# Side-chain replacements in a nanobody directed at bacterial 5-hydroxyisourate hydrolase

The target was bacterial 5-hydroxyisourate hydrolase: MPKLTTHVLNQAEGIAGSGIHIVLEQLAADGSCHEIARSVTNADGRLDAPLLDDDQPGDYRLSFMVGEYFATRPCGKGMLMRIPVECSLEAEGHYHIPLLVTPWAYSVYRGS

The starting nanobody, numbered sequentially along its chain, was: EVQLVESGGGLVQPGGSLRLSCAASGRTDRTLFIGWYRQAPGKGRELVAGIFVENDLTGYADSVKGRFTISRDNAKNTLYLQMNSLRPEDTAVYYCAFWKLVLLGGKDEVVLYWGQGTLVTVSS

The two are predicted to dock like this:
């Protein structure tokens, strides 16, 4: 069964992205979606538990609520509000998807 | 690992210019982003300018746009920050940072490497 984790890094301040709300949705073939999990990043910018651990393979959308986060930061809010990352997960493996983010740009990649 | 050494800081008058250098040594492969940060007294650290390594796109904080220019010399493995039209509010310790993928325990992790900083003082 797939595991899904992340690590959010605040590039604008050079710190971990702590306190960022994350929503995970499962996507159906008909284009509908439903929420599977919510979480908030911890002091290290990580999640205390994987977002997926016992769920089925399939298509998912991982959303990071960065607008509200940066609104609380000294660097201030930019134009980015919600960053969605749609991903396809197979039956096995650990899927680590870090987010490097500033108020004006972001990078997403799959870690090992 | 990566070792970063900044230089070029000093005392300069308002309206003046300085060029900061950051010499990188060690393993610089798999670097995703390279940036200059600054920390003014009593403030948090802020990104001033950065380069996305894959495509050389650059970005600047609004407070320095048009005055500062980030560049690099790949042959010398050196990052630069040209600072023009300096203002008293630019007074800070300036740090370079490399955001790098590193294999830890069989997993790729983003690891942030910092230099020790160089002080820039803009004062009459």
């Amino acid at each position: 069964m797939p595991k899904l984790t992340t690590h959010v890094l605040n590039q604008a301040e050079g710190i971990a992205g702590s306190g960022i709300h994350i929503v995970l949705e499962q996507l159906a073939a008909d284009g509908s979606c439903h929420e599977i999990a919510r979480s908030v990043t911890n002091a290290d910018g990580r999640l205390d538990a994987p977002l997926l651990d016992d769920d089925q393979p399939g298509d998912y959308r991982l959303s990071f609520m960065v607008g509200e986060y940066f609104a609380t930061r000294p660097c201030g809010k930019g134009m980015l509000m919600r960053i969605p990352v749609e991903c396809s997960l197979e039956a096995e493996g650990h899927y680590h998807i870090p987010l490097l983010v500033t108020p004006w740009a972001y990078s997403v990649y799959r870690g090992s | 690992e990566v070792q970063l050494v900044e230089s070029g800081g000093g005392l300069v008058q308002p309206g003046g210019s300085l060029r900061l250098s950051c010499a990188a040594s060690g393993r610089t492969d798999r670097t995703l982003f390279i940036g200059w940060y600054r920390q003014a007294p009593g403030k948090g650290r802020e990104l001033v300018a950065g380069i996305f390594v894959e495509n050389d796109l650059t970005g600047y904080a609004d407070s320095v746009k048009g005055r500062f220019t980030i560049s690099r010399d790949n042959a010398k493995n050196t990052l630069y920050l040209q600072m023009n039209s300096l203002r008293p509010e630019d007074t800070a310790v300036y740090y370079c940072a490399f955001w790098k993928l590193v294999l830890l325990g069989g997993k790729d992790e983003v690891v942030l490497y910092w230099g020790q900083g160089t002080l820039v003082t803009v004062s009459s």

All structures and binding effects described here were computed, and none was measured.

## E109R/V110P/L112M

The first design, E109R/V110P/L112M in CDR3, was inferior by the score to the starting sequence. Binder E109 had formed a salt bridge with target R46, binder V110 had rested on target L9, L100 and Y109, and binder L112 had lain against target G14. The variant could not be placed reliably on the target. Repulsion between the new arginine and target R46 was a plausible cause, although the replacements were not separated.

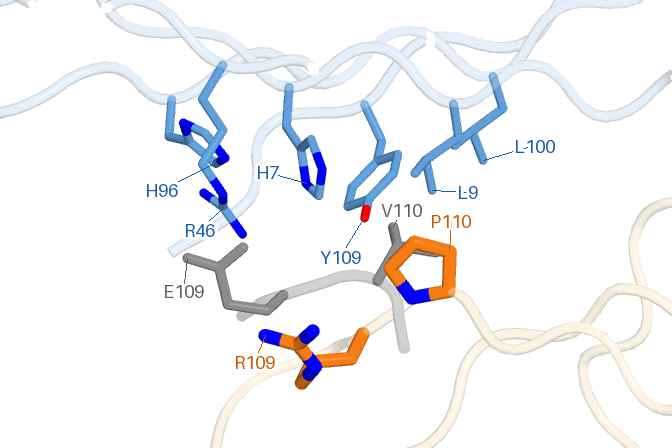
Binder replacements V110P and E109R near target L9, R46 and L100, with old side chains in gray, new ones in orange and target residues in blue. Throughout, dashed lines are the polar contacts of just the one model drawn; the discussion ignores those that don't recur across predictions.

## E109N/V110I

Predicted binding was reduced by E109N/V110I, and the starting nanobody remained the parent sequence. Again no dependable model of the complex emerged. Neutral asparagine could not reproduce the salt bridge to target R46, while isoleucine added bulk where valine had met the target's hydrophobic residues. Either might have contributed.

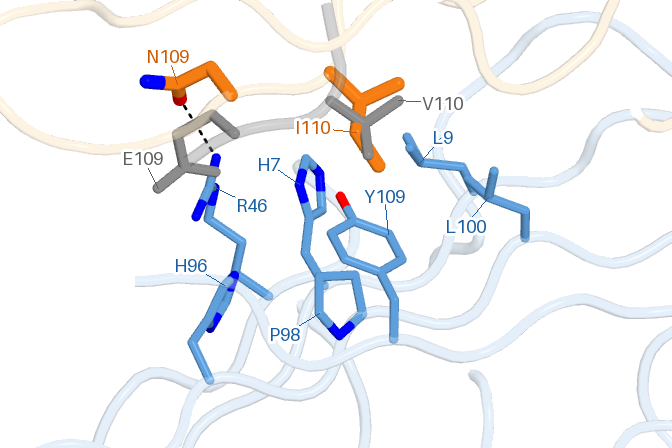
Binder replacements V110I and E109N, with target L9, R46, H96 and L100.

## K107T

With K107T in CDR3, predicted binding was improved. The lysine had lain against target S112, whereas the threonine met target H96. Binder D108 exchanged its backbone hydrogen bond to target S112 for one with the backbone of target G111, and binder E109 gained a hydrogen bond to target H96. The short, branched side chain apparently helped this stretch of the loop settle against the target. K107T was carried forward.

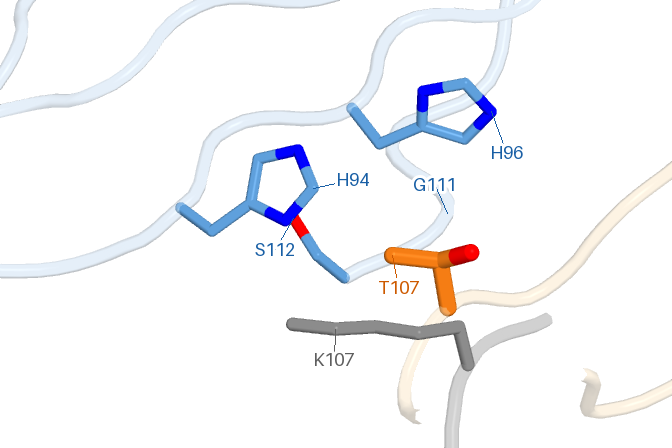
Binder replacement K107T beside target H94, H96, G111 and S112.

## F52Y/D56G/L101I

The design F52Y/D56G/L101I was superior by the score and became the parent sequence. In CDR3, binder I101 packed against target Y109, which leucine had only grazed, and binder D108 gained a backbone hydrogen bond to the same tyrosine. In CDR2, binder Y52 remained at the margin of the interface, and position 56 made no lasting contact before or after. The contacts pointed toward L101I, but its contribution was not isolated.

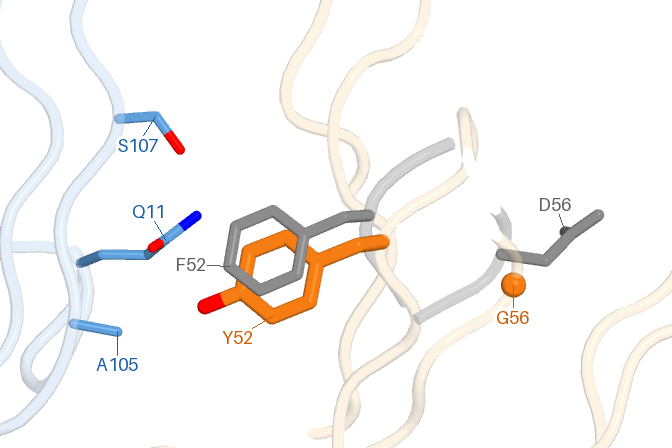
Binder replacements F52Y and D56G, with target Q11, A105 and S107.

## E109F

The modelled interface deteriorated sharply with E109F. The glutamate had paired with target R46 and formed hydrogen bonds to target H7 and H96; phenylalanine merely brushed the arginine. Binder T107 also left target H96, and binder D108 lost its backbone bonds to target Y109 and G111. The carboxylate thus seemed to anchor the surrounding loop in a polar site that a nonpolar ring could not satisfy.

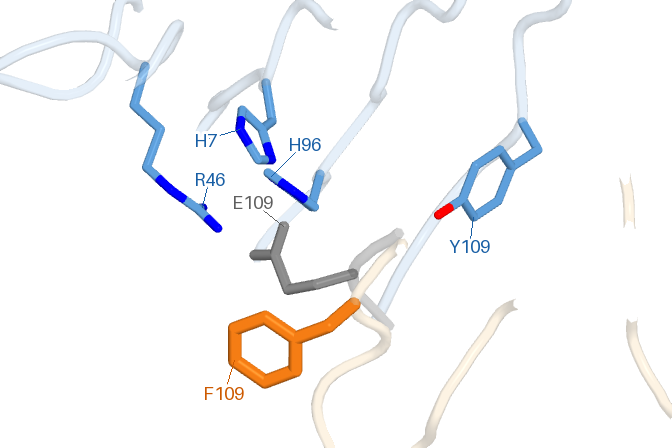
Binder replacement E109F among target H7, R46, H96 and Y109.

## F33K/W99E/V110M

F33K/W99E/V110M greatly reduced predicted binding. In the parent sequence, F33 of CDR1 leaned on target Q11, while W99 of CDR3 covered target L9, Q11, G14 and L100, sharing the leucines with binder V110. The variant had no trustworthy placement. Exchanging aromatic rings for charges over this largely nonpolar surface was probably costly, although no single replacement could be blamed.

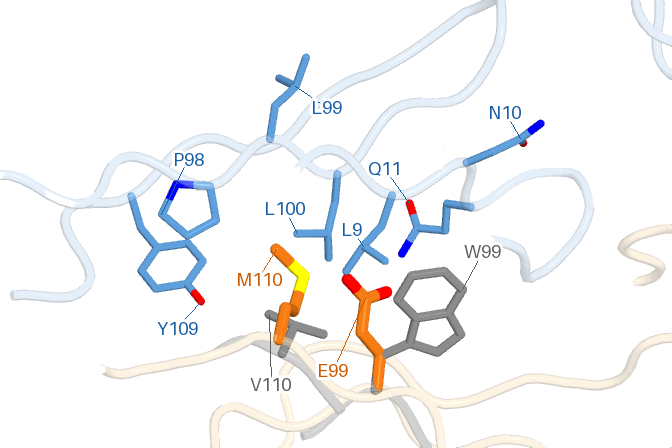
Binder replacements W99E and V110M, with the variant laid onto the parent's pose, near target L9, Q11 and L100.

## E109V/L112I

By the score, E109V/L112I was far inferior to the parent sequence. Valine lost the hydrogen bonds to target H7 and H96 and scarcely reached target R46, and binder I112 kept only a glancing contact with target G14. Binder D108 again lost its backbone bonds. New packing of binder L32 on target Y109 and binder D108 on target S112 evidently did not compensate. The resemblance to E109F suggested that the missing carboxylate mattered most.

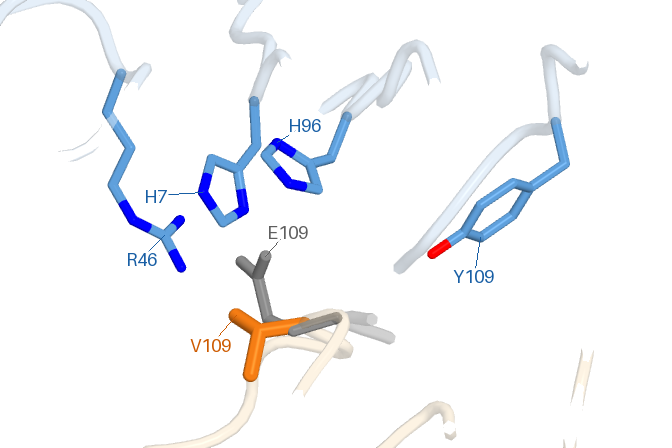
Binder replacement E109V, with target H7, R46, H96 and Y109.

## I101L/V110I

Predicted binding was essentially unchanged by I101L/V110I, which was not adopted. Binder L101 lost steady contact with target Y109, and binder I110 met target L9 and P98 in place of L9, L100 and Y109. The backbone bond from binder D108 to target Y109 also disappeared. These losses may have been offset as binder L32 reached that tyrosine and binder Y52 formed a hydrogen bond to target Q11.

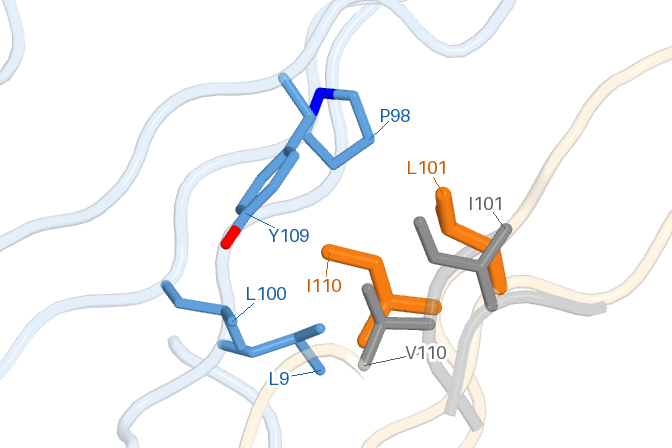
Binder replacements V110I and I101L beside target L9, P98, L100 and Y109.

## D108A/V110I/L112I

The combination D108A/V110I/L112I reduced predicted binding. Alanine preserved the backbone bonds of binder position 108, and binder I110 kept the valine's packing while adding a backbone bond to target Y109. The only visible loss was at target G14, which binder I112 hardly reached. Leucine may have suited that spot better, but the contacts did not fully explain the result.

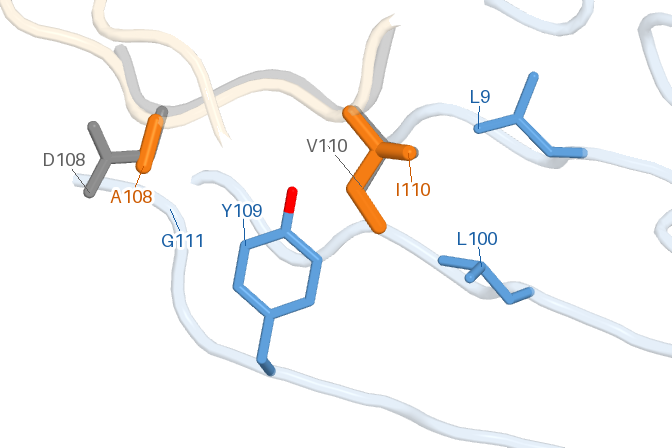
Binder replacements V110I and D108A, with target L9, L100, Y109 and G111.

## F33L

The single replacement F33L was inferior by the score. Leucine still lay against target Q11, but binder W99 lost its contact with target L100. The effect therefore appeared indirect, with the side chain at binder position 33 helping to hold the tryptophan in place.

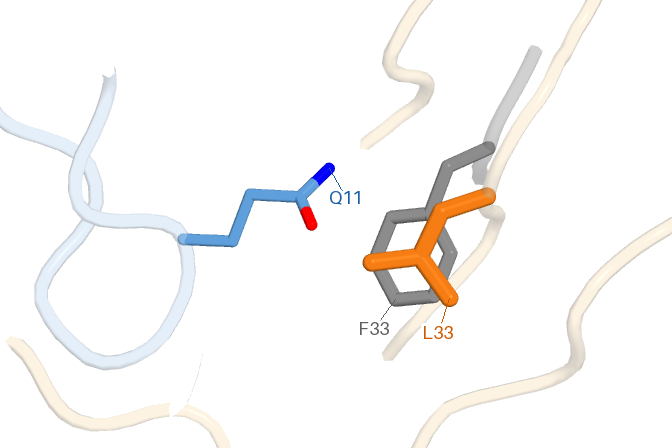
Binder replacement F33L next to target Q11.

## Y52N/I101L

Y52N/I101L scored about level with the parent sequence, which was retained. Binder Y52 had only skimmed target Q11, A105 and S107, so asparagine had little to lose. Target Y109 lost its contacts with binder positions 101, 108 and 110 but was picked up by binder L32, while binder V110 reached target P98. As with I101L/V110I, the contacts seemed to redistribute at little net cost.

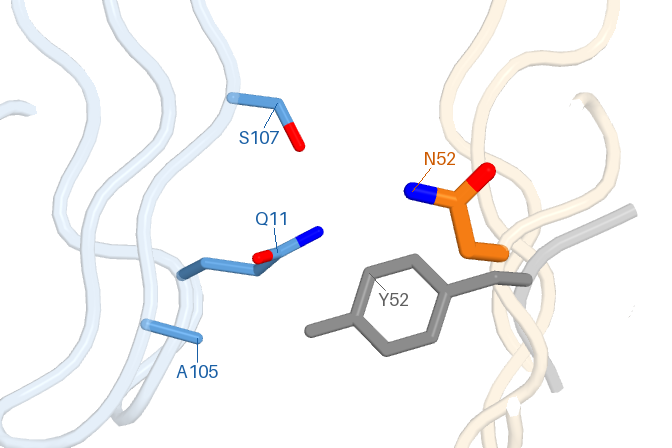
Binder replacement Y52N near target Q11, A105 and S107.

## T107K

The reversion T107K caused a large drop in predicted binding. Lysine gave up the packing on target H96 and only grazed target H94 and S112. Binder D108 lost its backbone bonds and binder E109 its bond to target H7, although binder L32 and Y52 gained some packing. This supported the inference that position 107 influenced how its neighbours in the loop were seated.

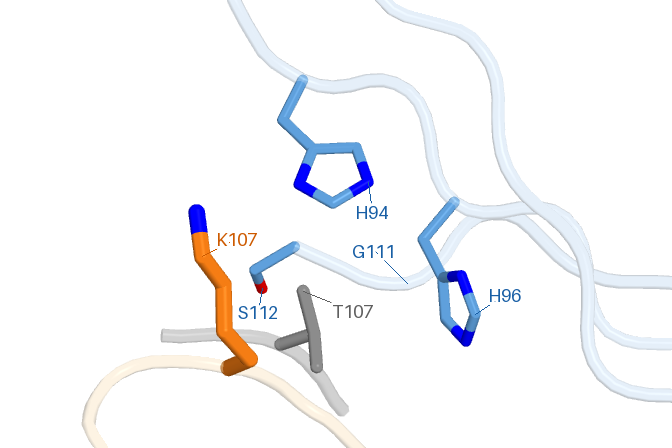
Binder replacement T107K, with target H94, H96, G111 and S112.

## L32Q/D108S

With L32Q/D108S, predicted binding stayed about the same, and the parent sequence was kept. In CDR1, binder L32 had barely reached target L100; glutamine packed against it and formed hydrogen bonds to target Q11 and S107. Serine retained the contacts of binder D108, while Y37 in the binder framework lost its packing on target G14. The added hydrogen bonds brought no net benefit in this combination.

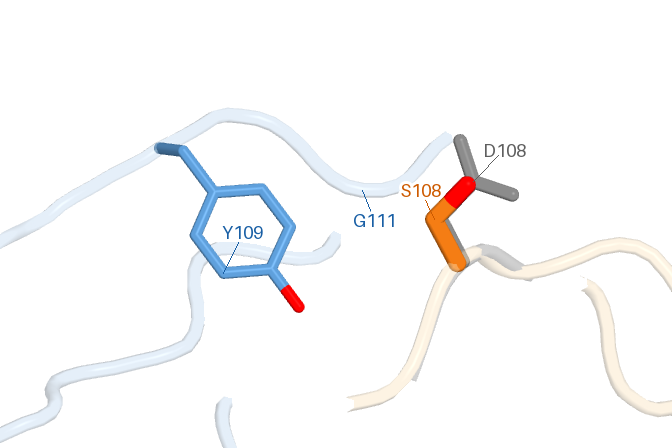
Binder replacement D108S beside target Y109 and G111.

## F33L/L104R/T107S

The modelled interface deteriorated under F33L/L104R/T107S. Binder L33 stayed on target Q11, and binder position 104 had no stable contact as either residue. Binder S107 left target H96, and binder D108 lost its hold on target Y109 and G111. Serine lacks the methyl group of threonine, which may have been needed for that packing, but F33L had already been unfavourable alone.

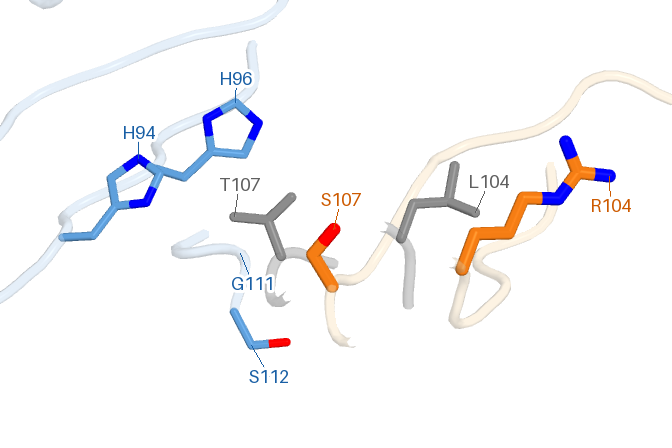
Binder replacements T107S and L104R, with target H94, H96, G111 and S112.

## V110P

On its own, V110P improved predicted binding, and it entered the parent sequence. Proline kept the contacts with target L9 and L100 and met target P98 in place of Y109, while binder W99 drew away from target G14. The ring probably fitted this nonpolar patch and may have stiffened the loop beside binder E109. The result suggested that the first design had suffered from the replacements accompanying this proline.

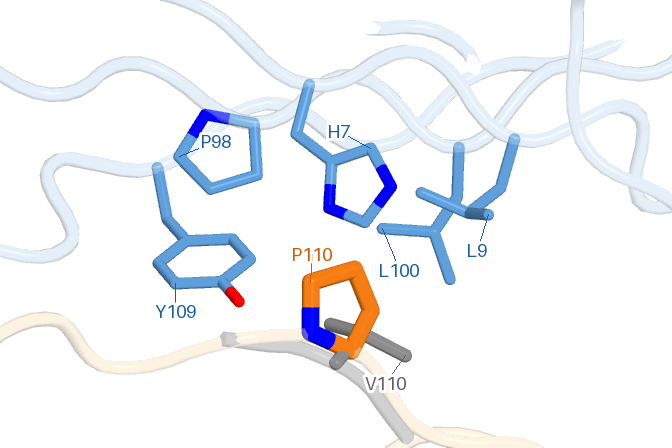
Binder replacement V110P among target L9, P98, L100 and Y109.

## F33W/D108L

The design F33W/D108L was far inferior by the score. Tryptophan made only a faint contact with target Q11, where phenylalanine had packed, and leucine kept the backbone bonds to target Y109 and G111. The larger ring may have fitted poorly, or the loop may have disfavoured leucine, but the small change in contacts did not account for so large a loss.

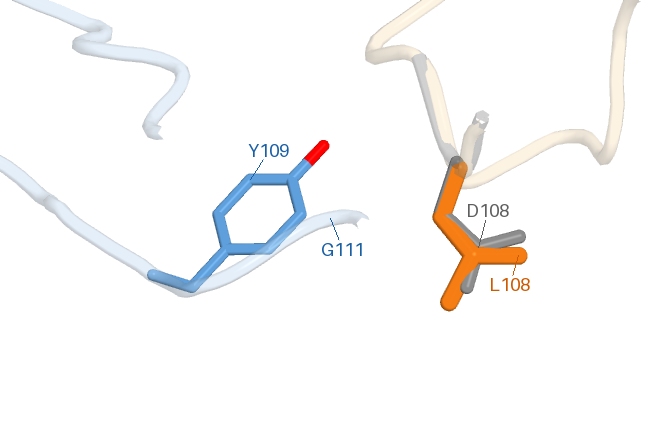
Binder replacement D108L next to target Y109 and G111.

## L32R/T107N/D108Y

Predicted binding was strongly reduced by L32R/T107N/D108Y. Binder L32, which in this parent sequence rested on target L100, gave way to an arginine with no stable partner. Binder N107 still met target H96, and binder Y108 kept the backbone bonds. The long, positive side chain at position 32 was the most visible suspect, though the other replacements could have carried costs that the contacts did not show.

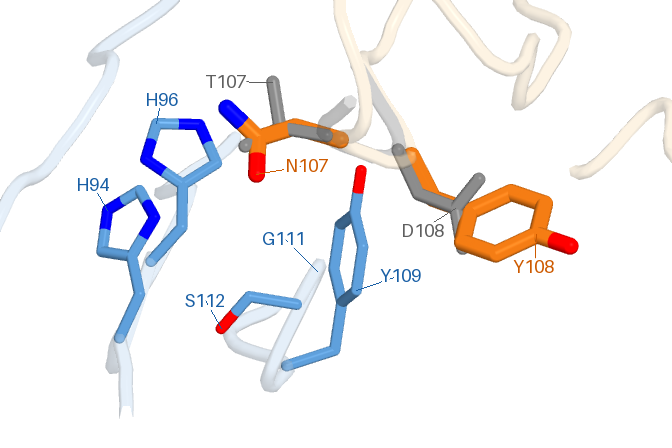
Binder replacements D108Y and T107N, with target H96, Y109 and G111.

## L32E/F33M

The modelled interface improved with L32E/F33M, and both replacements were carried forward. Glutamate kept the contact with target L100, packed against target S107 and formed hydrogen bonds to target Q11 and S107, whose amide and hydroxyl groups are suitable partners for a carboxylate. Methionine took over the packing on target Q11. Because glutamine at binder position 32 had made similar bonds without a net gain, the benefit could have come from the charge, the methionine or the different sequence context.

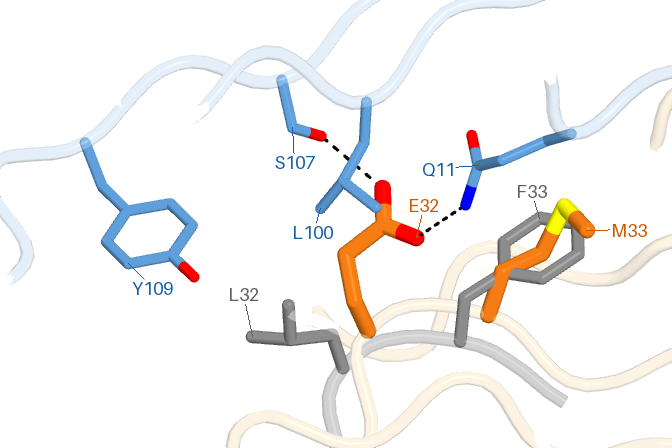
Binder replacements L32E and F33M near target Q11, L100, S107 and Y109.

## T107I

T107I left predicted binding practically unchanged and was not adopted. Isoleucine maintained the packing on target H96 and also reached target S112. The threonine hydroxyl therefore seemed dispensable, and the β-branched shape common to both residues more likely to matter.

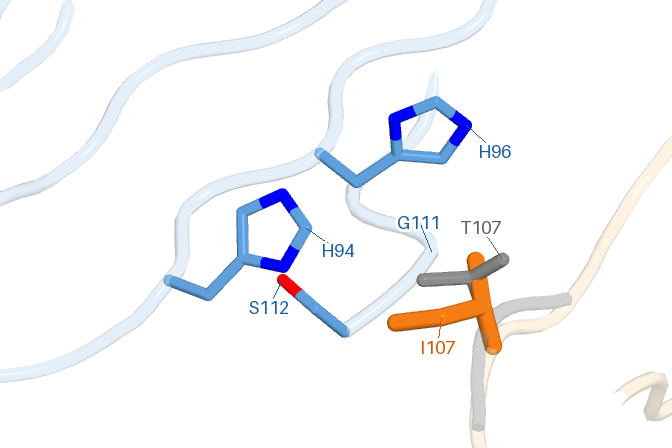
Binder replacement T107I beside target H94, H96, G111 and S112.

## L32E/F33M/F52Y/D56G/L101I/K107T/V110P

The best design overall accumulated these replacements. It was far superior by the score to the starting nanobody, and its interface was predicted with confidence.

Its sequence was: EVQLVESGGGLVQPGGSLRLSCAASGRTDRTEMIGWYRQAPGKGRELVAGIYVENGLTGYADSVKGRFTISRDNAKNTLYLQMNSLRPEDTAVYYCAFWKIVLLGGTDEPVLYWGQGTLVTVSS

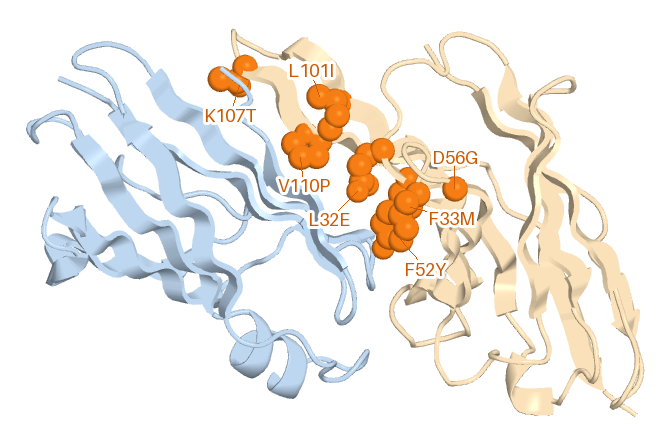
The whole final complex, with the target in pale blue, the binder in pale orange and side chains that differ from the start as orange spheres.

## What the predictions favoured

The predictions most clearly favoured glutamate at binder position 109, facing target R46, H7 and H96. Around it they preferred a β-branched threonine or isoleucine at binder position 107, against target H96, and proline at binder position 110, on target L9, P98 and L100. Binder position 108 bonded to target Y109 and G111 through its backbone. Aspartate or serine was acceptable there, whereas alanine, leucine and tyrosine appeared only in inferior combinations.

Nonpolar CDR3 side chains supplied further packing: binder W99 on target L9, Q11 and L100, binder I101 on target Y109, and binder L112 on target G14. In CDR1, the favoured pair was glutamate at 32, bonded to target Q11 and S107, with methionine at 33. Binder framework residues Y37, R45 and L47 bonded to the backbone of target Q11, G14 and A12, respectively, but were never varied. Binder position 52 appeared more tolerant, although its tyrosine bonded to target W104 in the final model.

The predictions argued against removing the acid at binder position 109, and against lysine at 107 or leucine at 33. Less certainly, since they were seen only in combinations, they also disfavoured arginine at binder position 32, lysine or tryptophan at 33, glutamate at 99, serine or asparagine at 107, and isoleucine at 112.